# Fitting a nanobody to the strand surface of an SRPBCC family protein

The target, an SRPBCC family protein from Actinomycetes, poses a problem of mixed chemistry. Its β-strands expose valine and leucine beside threonine, histidine and glutamate, and the surrounding loops carry prolines and charged groups. A binder has to cover the nonpolar surface while leaving the polar groups either paired or in water. The binder here is a nanobody (VHH) of 115 residues.

Target sequence: MTTVVSRWGEHGARPTPLPANTALFAELEAAESILVTCDPLAAWTLAADIPRVGEFSPECVSARWIGSTPGPRAGARFEGTNRKVDDSDEYIWTRPGTVVLADVGRSFGFVVGDRYRGAPASHWVYTFTHTESNICRIDLTFHHVPDGLTGLRLAADEDPAHAVEIVAARMAELRAGMQTTLAAMKTTLEDR

Starting nanobody: QVQLQESGGGLVQPGGSLRLSCAASGSLFPFYFIGWYRQPPGKQREWVATIAIGYVTFYADSVKGRFAISRDNAKNTVYLQMNDLKPEDTAVYYCNAWRPGQNSWGQGTQVTVSS

The predicted pose of the binder on its target:
Amino acid sequence: MTTVVSRWGEHGARPTPLPANTALFAELEAAESILVTCDPLAAWTLAADIPRVGEFSPECVSARWIGSTPGPRAGARFEGTNRKVDDSDEYIWTRPGTVVLADVGRSFGFVVGDRYRGAPASHWVYTFTHTESNICRIDLTFHHVPDGLTGLRLAADEDPAHAVEIVAARMAELRAGMQTTLAAMKTTLEDR
Amino acid sequence: QVQLQESGGGLVQPGGSLRLSCAASGSLFPFYFIGWYRQPPGKQREWVATIAIGYVTFYADSVKGRFAISRDNAKNTVYLQMNDLKPEDTAVYYCNAWRPGQNSWGQGTQVTVSS
């Protein structure tokens, strides 16, 4: 098994997004939700505990706060480490993150930056809604930044003849991962 | 759907300044990210700056230190202060606002930097 490591900030100049794919990414988003027997503060506190993301995410295996700003608060920065195995190869890559919304008990949102200089590439937002006594609805939304240079955008731009299929396959994988993350959070929150 | 309208564009000399406004037809309060994009002549639309609901800002490298984005939720308006303008800043500037389930674009305002 070969391990390929890609650290953000260790890449060349940012490429220009391929114009032919602009429409495909202009409104690309996904949303998943789950009902959890907990109060919204407990769910918020778990979601905002960025260093624990590896307990829930099938792709992001670890994360850590960086810089001088204590998290979780607006402007706090973190670095996530992602992992994927494809056939006989292991891919490990890092991305910078910035918290942009930390409304305790109600919402938690962050921007994931690109591999080049951390320019905004995707937006992630959790919302927590009290529905009934001791029942919290957790919503998780992914939004692709229109010109964002995610791995998905780069893959689609490298193979534009198959861009639609590449986007469809990755979005299915992303939705499944979001569902897995929410289900793991539910198990943790409901186990005490 | 919120409607967005940009204004404040025009013709300006190199080194000059302009302030763009993006006025919304409804409340900007629910939008998590508001950004400015630009389309130079013959080129694709490119990202310029973003302001999040928590007032965290992001800038493209080409404008960092020269441009400043801000928002006024009470006036439902986002601003882009553009200083030390260069001919390569010539473009149609667009405003974009996003929240889950709603992605809105303005019609654009022309900025021309020329002697």

All structures and outcomes below come from computation, not from experiment. Numbering runs sequentially along each chain rather than following an antibody scheme.

In the starting model, CDR1 and CDR2 lie over the strands around target Val100, while CDR3 reaches target Glu29, Thr141 and His143. Framework residues meet the loops carrying target Pro120 and Pro146. Each design is made from the parent sequence, meaning the best one up to that point.

## Design 1: Phe33→Val

Versus the parent sequence, the Phe33→Val variant is predicted to be a far weaker binder. In CDR1, Phe33 rests against target Val100, Val111 and His123. With valine there, the nanobody cannot be placed reliably on the target, so there are no new contacts to read. Valine is hydrophobic but short and β-branched, and it plausibly fails to reach across this patch. Phe33 stays.

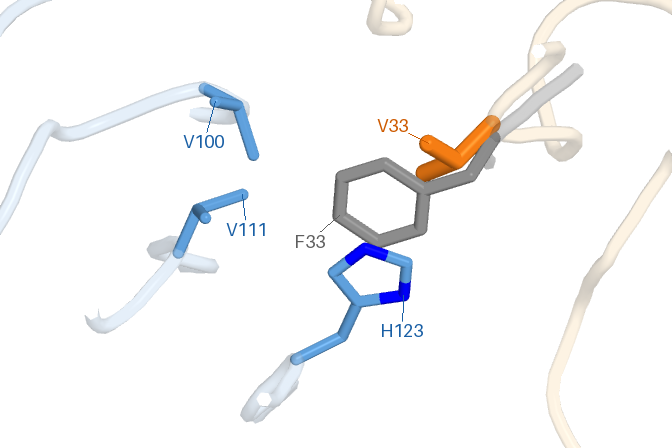
Phe33→Val beside target Val100, Val111 and His123, with the old side chain in gray, the new one in orange and target residues in blue. Dashes in these pictures mark polar contacts in a single prediction; the text goes by what most predictions agree on, which may be fewer bonds.

## Design 2: Tyr32→Val/Gly54→Ser

The substitution set Tyr32→Val/Gly54→Ser is predicted to outperform the parent sequence by a wide margin. In CDR1, Tyr32 touches target Leu101 and Val125, whereas Val32 keeps only the Val125 contact. In CDR2, Gly54 makes a backbone-to-backbone hydrogen bond with target Val100. Ser54 also bonds to that backbone and adds packing against the residue.

CDR3 adjusts too. Binder Trp98 loses its hydrogen bond to target His143 but settles against target Glu29 and His123, and binder Pro100 reaches target Val125. A smaller residue at position 32 may let CDR3 seat more closely, although the effects of the two substitutions cannot be separated. Both are carried forward.

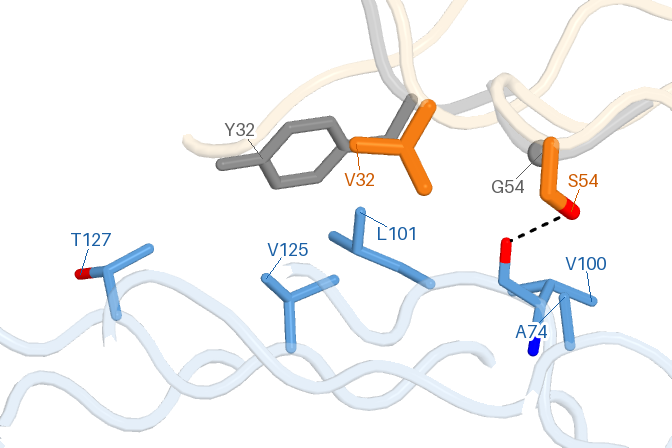
Tyr32→Val/Gly54→Ser with target Ala74, Val100, Leu101, Val125 and Thr127.

## Design 3: Gly101→Arg

Built from the new parent sequence, the Gly101→Arg variant is modelled as the weaker binder. This CDR3 position hydrogen-bonds to target Glu29 through its backbone, both before and after. Arginine forms no salt bridge despite the nearby acid, and binder Asn103 loses its hydrogen bond and packing with target Glu27. The long side chain seems to disturb the loop while adding nothing of its own. Gly101 is retained.

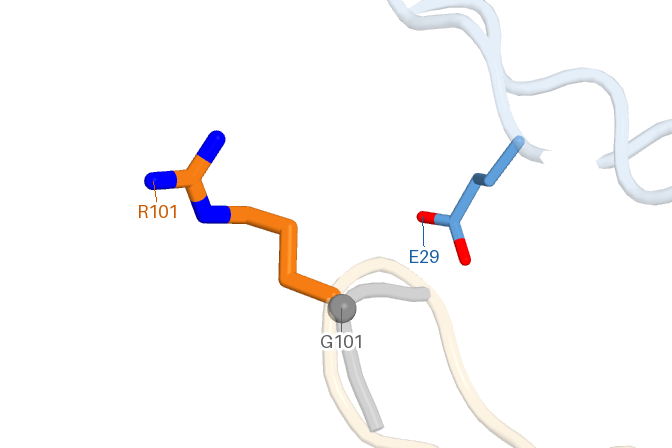
Gly101→Arg next to target Glu29.

## Design 4: Ala52→Lys/Gly101→Met

With Ala52→Lys/Gly101→Met on the binder, predicted affinity falls far below that of the parent sequence. Ala52 in CDR2 sits against target Val100, and Gly101 bonds to target Glu29, but the variant yields no dependable bound structure. Lysine would put a long, charged chain where a methyl group meets nonpolar surface, which is a plausible cause. Methionine may also strain CDR3. Neither substitution is kept.

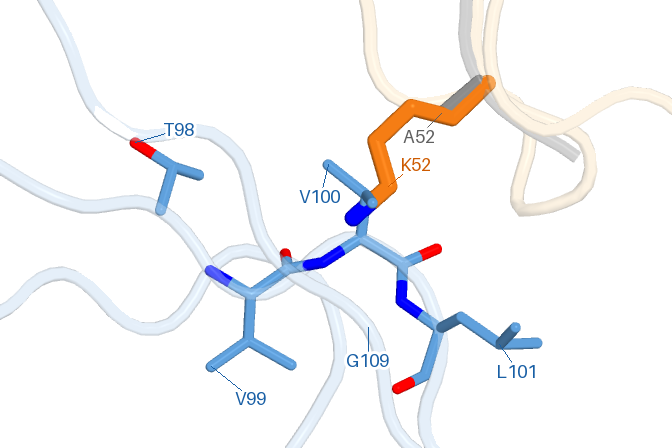
Ala52→Lys, laid onto the earlier design's pose, with target Thr98, Val99, Val100, Leu101 and Gly109.

## Design 5: Phe29→Ser

Under Phe29→Ser, computed affinity for the target goes up. Neither residue at this CDR1 position makes lasting contact with the target, so the contacts do not explain the gain. An indirect effect on the shape of the loop is possible. Ser29 joins the parent sequence.

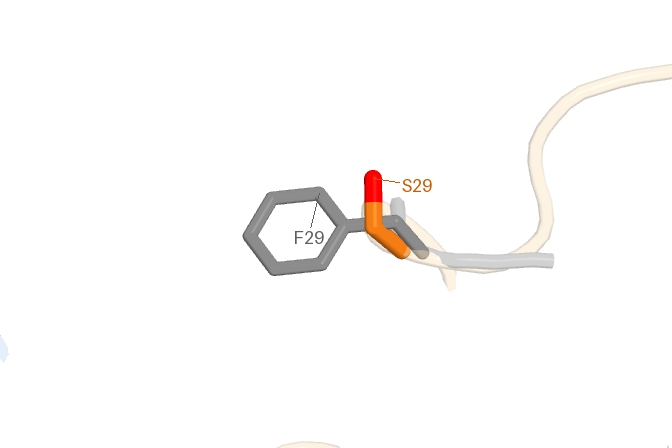
Phe29→Ser, with no target residue near enough to be drawn.

## Design 6: Val56→Gln/Trp98→Leu

The binder with Val56→Gln/Trp98→Leu is predicted to be a much weaker hit than the parent sequence. In CDR3, Trp98 hydrogen-bonds to target Glu29 and lies across that residue and target His123, Val125, Thr141 and His143. Leu98 reaches only the histidines. In CDR2, Gln56 trades valine's nonpolar contacts with target Ala74 and Val100 for a hydrogen bond to the backbone of target Gly75.

The framework gains hydrogen bonds elsewhere but loses the salt bridge from binder Arg45 to target Asp147. Removing the indole, with its broad face and NH donor, is a likely cost, though Gln56 may share the responsibility. Both substitutions are dropped.

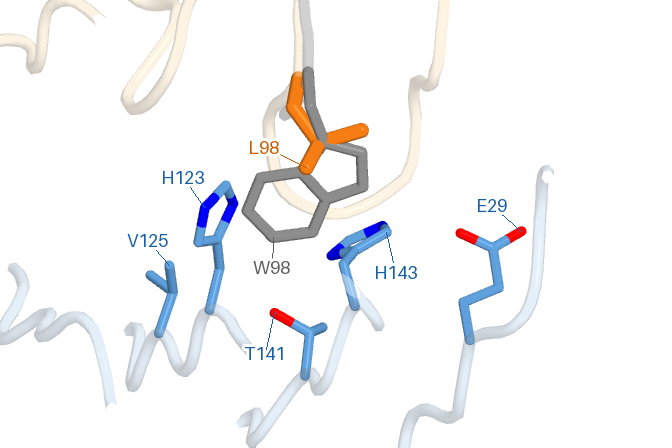
Trp98→Leu among target Glu29, His123, Val125, Thr141 and His143.

## Design 7: Pro100→Phe

Compared with the parent sequence, the Pro100→Phe variant is expected to bind far more weakly. Pro100 in CDR3 contacts target Val125 and Thr141. Phenylalanine keeps Thr141 but leaves Val125 and extends to target Glu29, Ala30 and Ala31. Meanwhile, packing is lost between binder Trp98 and target Glu29, and between binder Asn103 and target Glu27. Proline's compact, rigid ring probably holds the loop in a shape that serves its neighbours, which wider contact does not replace. Pro100 stays.

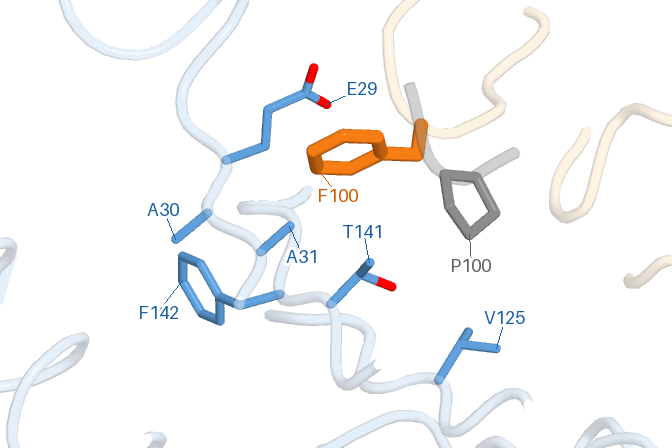
Pro100→Phe with target Glu29, Ala30, Ala31, Val125 and Thr141.

## Design 8: Val32→Ile/Gly101→Arg

The pair Val32→Ile/Gly101→Arg underperforms the parent sequence in the prediction. Ile32 touches target Val125 as valine does, and Arg101 keeps the backbone hydrogen bond to target Glu29. However, binder Trp98 parts from target His123, and binder Pro100 from target Val125. Arg101 alone is unfavorable in design 3 and could account for this result, so the effect of isoleucine remains unclear. The parent sequence is unchanged.

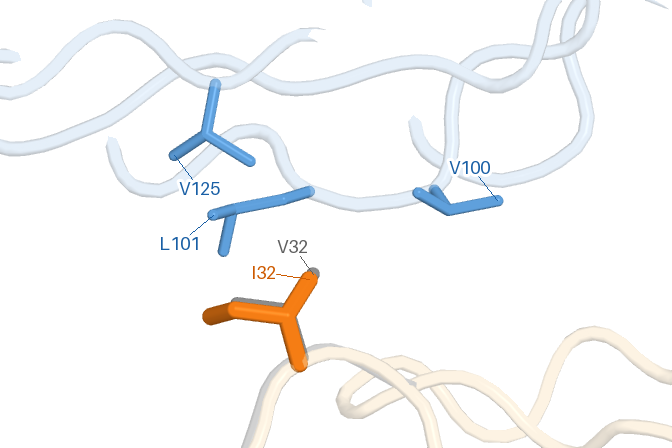
Val32→Ile near target Val100, Leu101 and Val125.

## Design 9: Ser54→Gly/Phe58→Asn

The Ser54→Gly/Phe58→Asn variant, built from the parent sequence, is modelled as much the weaker binder. Phe58 in CDR2 covers target Thr98, Val100 and Val111 on the strands, along with Pro120 in a loop. The small, polar Asn58 holds no persistent contact. Gly54 still hydrogen-bonds to the backbone of target Val100. Uncovering the largely nonpolar patch is the likelier cause, but the return to glycine also undoes part of design 2. Neither change is adopted.

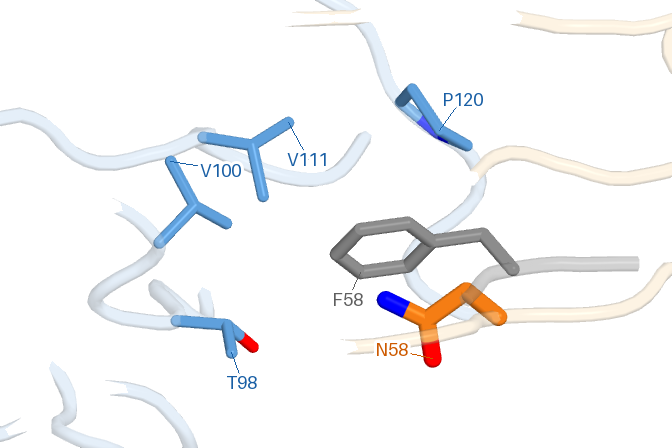
Phe58→Asn over target Thr98, Val100, Val111 and Pro120.

## Design 10: Phe58→Tyr/Gly101→Leu

With Phe58→Tyr/Gly101→Leu on the binder, computed affinity drops sharply relative to the parent sequence. Tyr58 retains target Val111 and Pro120 but gives up Thr98 and Val100. Leu101 keeps the backbone bond to target Glu29 and also leans against it. Among other shifts, binder Val56 leaves target Ala74, and target Asp147 exchanges its salt bridge with binder Arg45 for a hydrogen bond to the backbone of binder Trp47. This design alone cannot apportion the loss, and both substitutions are discarded.

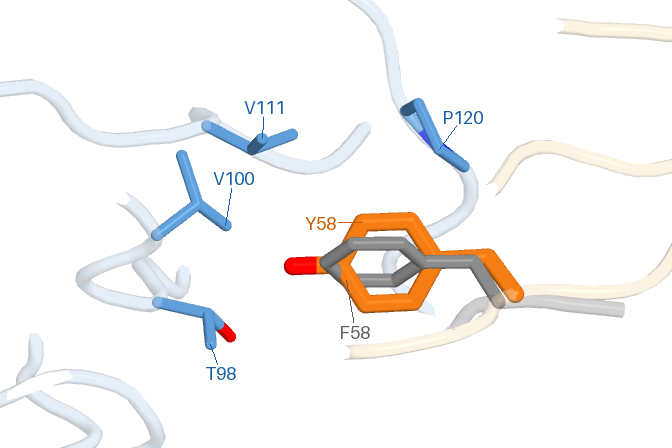
Phe58→Tyr with target Thr98, Val100, Val111 and Pro120.

## Design 11: Phe58→Tyr

Under Phe58→Tyr alone, predicted affinity goes down steeply. The ring still meets target Thr98, Val111 and Pro120, but no longer Val100. Binder Val56 also loses target Ala74 and Val100, although binder Ser54 gains packing against the latter.

An added hydroxyl is thus enough for a large penalty, and design 10 can be explained without Leu101. The hydroxyl may be hard to accommodate or desolvate here, displacing the ring and its neighbour. Phe58 remains.

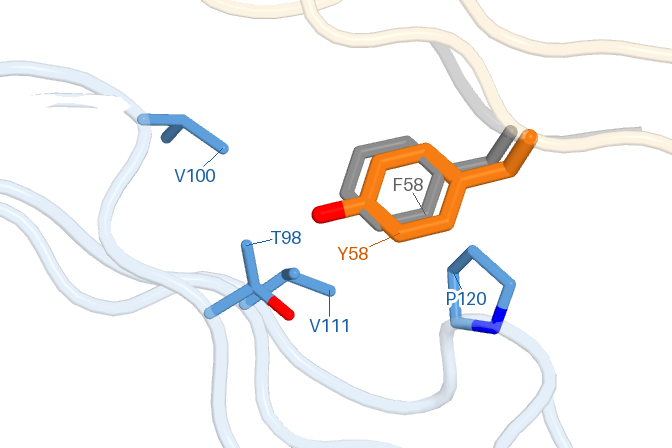
Phe58→Tyr beside target Thr98, Val100, Val111 and Pro120.

## Design 12: Phe33→Met

The binder with Phe33→Met is a stronger predicted hit than the parent sequence. Methionine touches target Val100, Val111 and His123, just as phenylalanine does. Binder Val56 loses its packing with target Val100, and binder Asn103 with target Glu27, so the contacts alone do not explain the gain. Taken with design 1, the result suggests that position 33 needs reach rather than aromaticity, and that a flexible, unbranched chain follows this surface better than a flat ring. Met33 is carried forward.

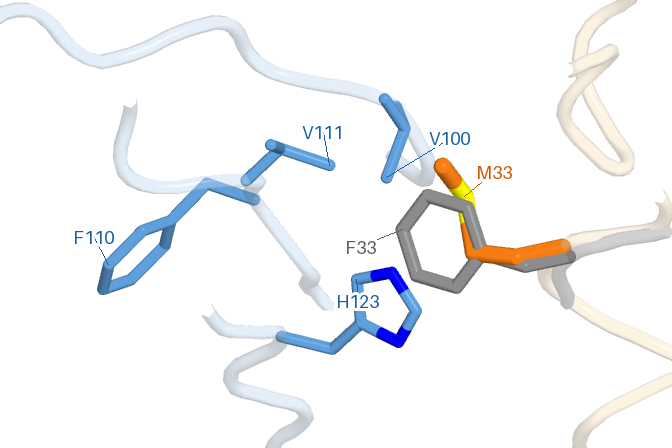
Phe33→Met with target Val100, Phe110, Val111 and His123.

## Design 13: Arg99→Tyr/Asn103→Lys

Versus the parent sequence, the Arg99→Tyr/Asn103→Lys variant is predicted to bind about equally well. In CDR3, Arg99 only grazes target Glu29, and Tyr99 finds no regular partner. Asn103 brushes target Ala26, Glu27 and His143, whereas Lys103 hydrogen-bonds to the Ala26 backbone and forms a salt bridge with Glu27. Binder Val56 regains target Val100, while binder Val32 loses target Val125. The new polar bonds may do little more than repay the cost of displacing water, or the changes may offset each other. The parent sequence stands.

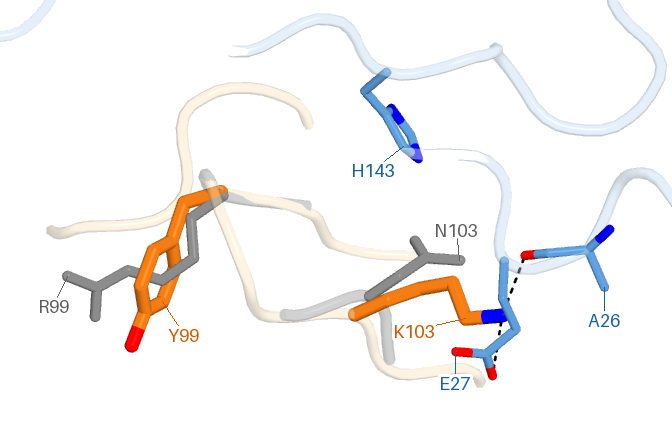
Arg99→Tyr/Asn103→Lys with target Ala26, Glu27 and His143.

## Design 14: Asn103→Thr

The substitution Asn103→Thr roughly matches the parent sequence in predicted binding. Threonine replaces asparagine's glancing contacts with packing against target Glu27. Binder Val56 also picks up target Val100, and binder Asp61 packs against target Arg117. As in design 13, firmer contact at position 103 brings no clear benefit, which suggests a tolerant edge of the interface. Asn103 is kept.

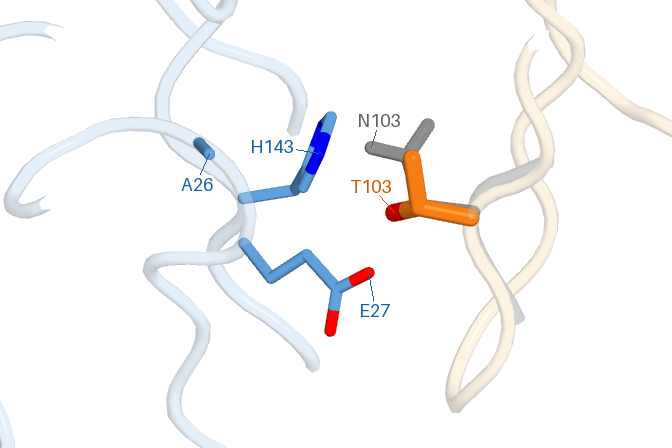
Asn103→Thr near target Ala26, Glu27 and His143.

## Design 15: Asn96→Gln

Made from the parent sequence, the Asn96→Gln variant is modelled as neither appreciably stronger nor weaker. At the base of CDR3, either amide only skims target Pro146. The extra methylene apparently neither finds a partner nor causes crowding, and Asn96 stays.

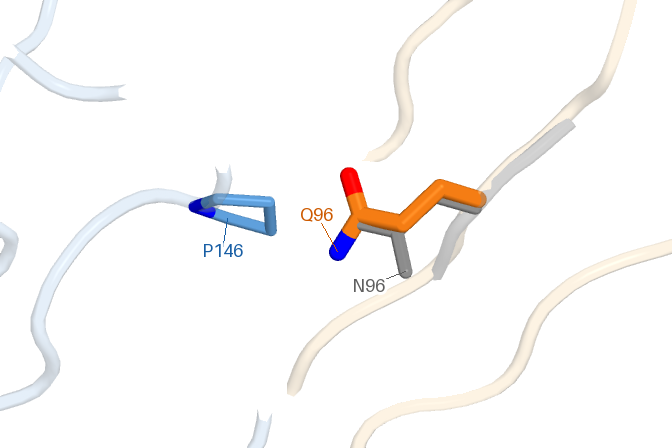
Asn96→Gln beside target Pro146.

## The resulting nanobody

Design 12 is the best overall, carrying Phe29→Ser/Tyr32→Val/Phe33→Met/Gly54→Ser. It is predicted to bind far better than the starting nanobody, and its interface is modelled with confidence.

Final sequence: QVQLQESGGGLVQPGGSLRLSCAASGSLSPFVMIGWYRQPPGKQREWVATIAISYVTFYADSVKGRFAISRDNAKNTVYLQMNDLKPEDTAVYYCNAWRPGQNSWGQGTQVTVSS

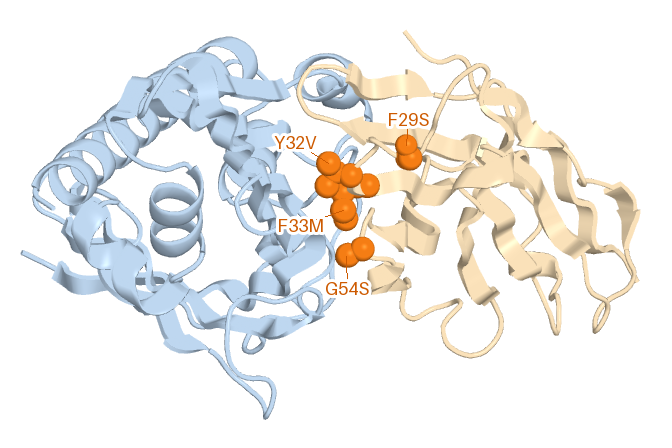
The whole final complex, with the target in pale blue, the binder in pale orange and the side chains that differ from the start as orange spheres.

## What this target wants from a binder

The predictions favor closely fitted nonpolar side chains over target Val100 and Val111. At binder position 33 they prefer methionine to phenylalanine, and phenylalanine by far to valine. At position 58 they favor phenylalanine, with even tyrosine heavily penalized. Binder Val32 and Ser54 are favored as a pair, the first meeting target Val125 and the second bonding to the backbone of target Val100. Binder Ser29 helps without steady contact.

In CDR3, the models favor the broad indole of Trp98, the compact ring of Pro100 and glycine at 101, which together engage target Glu29, His123, Val125, Thr141 and His143. The framework adds aromatic contacts with target Pro120 and Pro146, and salt bridges from binder Arg45 and Asp61 to target Asp147 and Arg117, respectively, though no substitution tests these.

The clearest binder residues to avoid are Val33, Tyr58, Phe100 and Arg101. Lys52, Asn58 and Leu98 are also suspect, but each appears only alongside another substitution. Changes at binder positions 96, 99 and 103 leave predicted binding about level, so the predictions favor refining the fit over the strands ahead of adding bonds at the edge.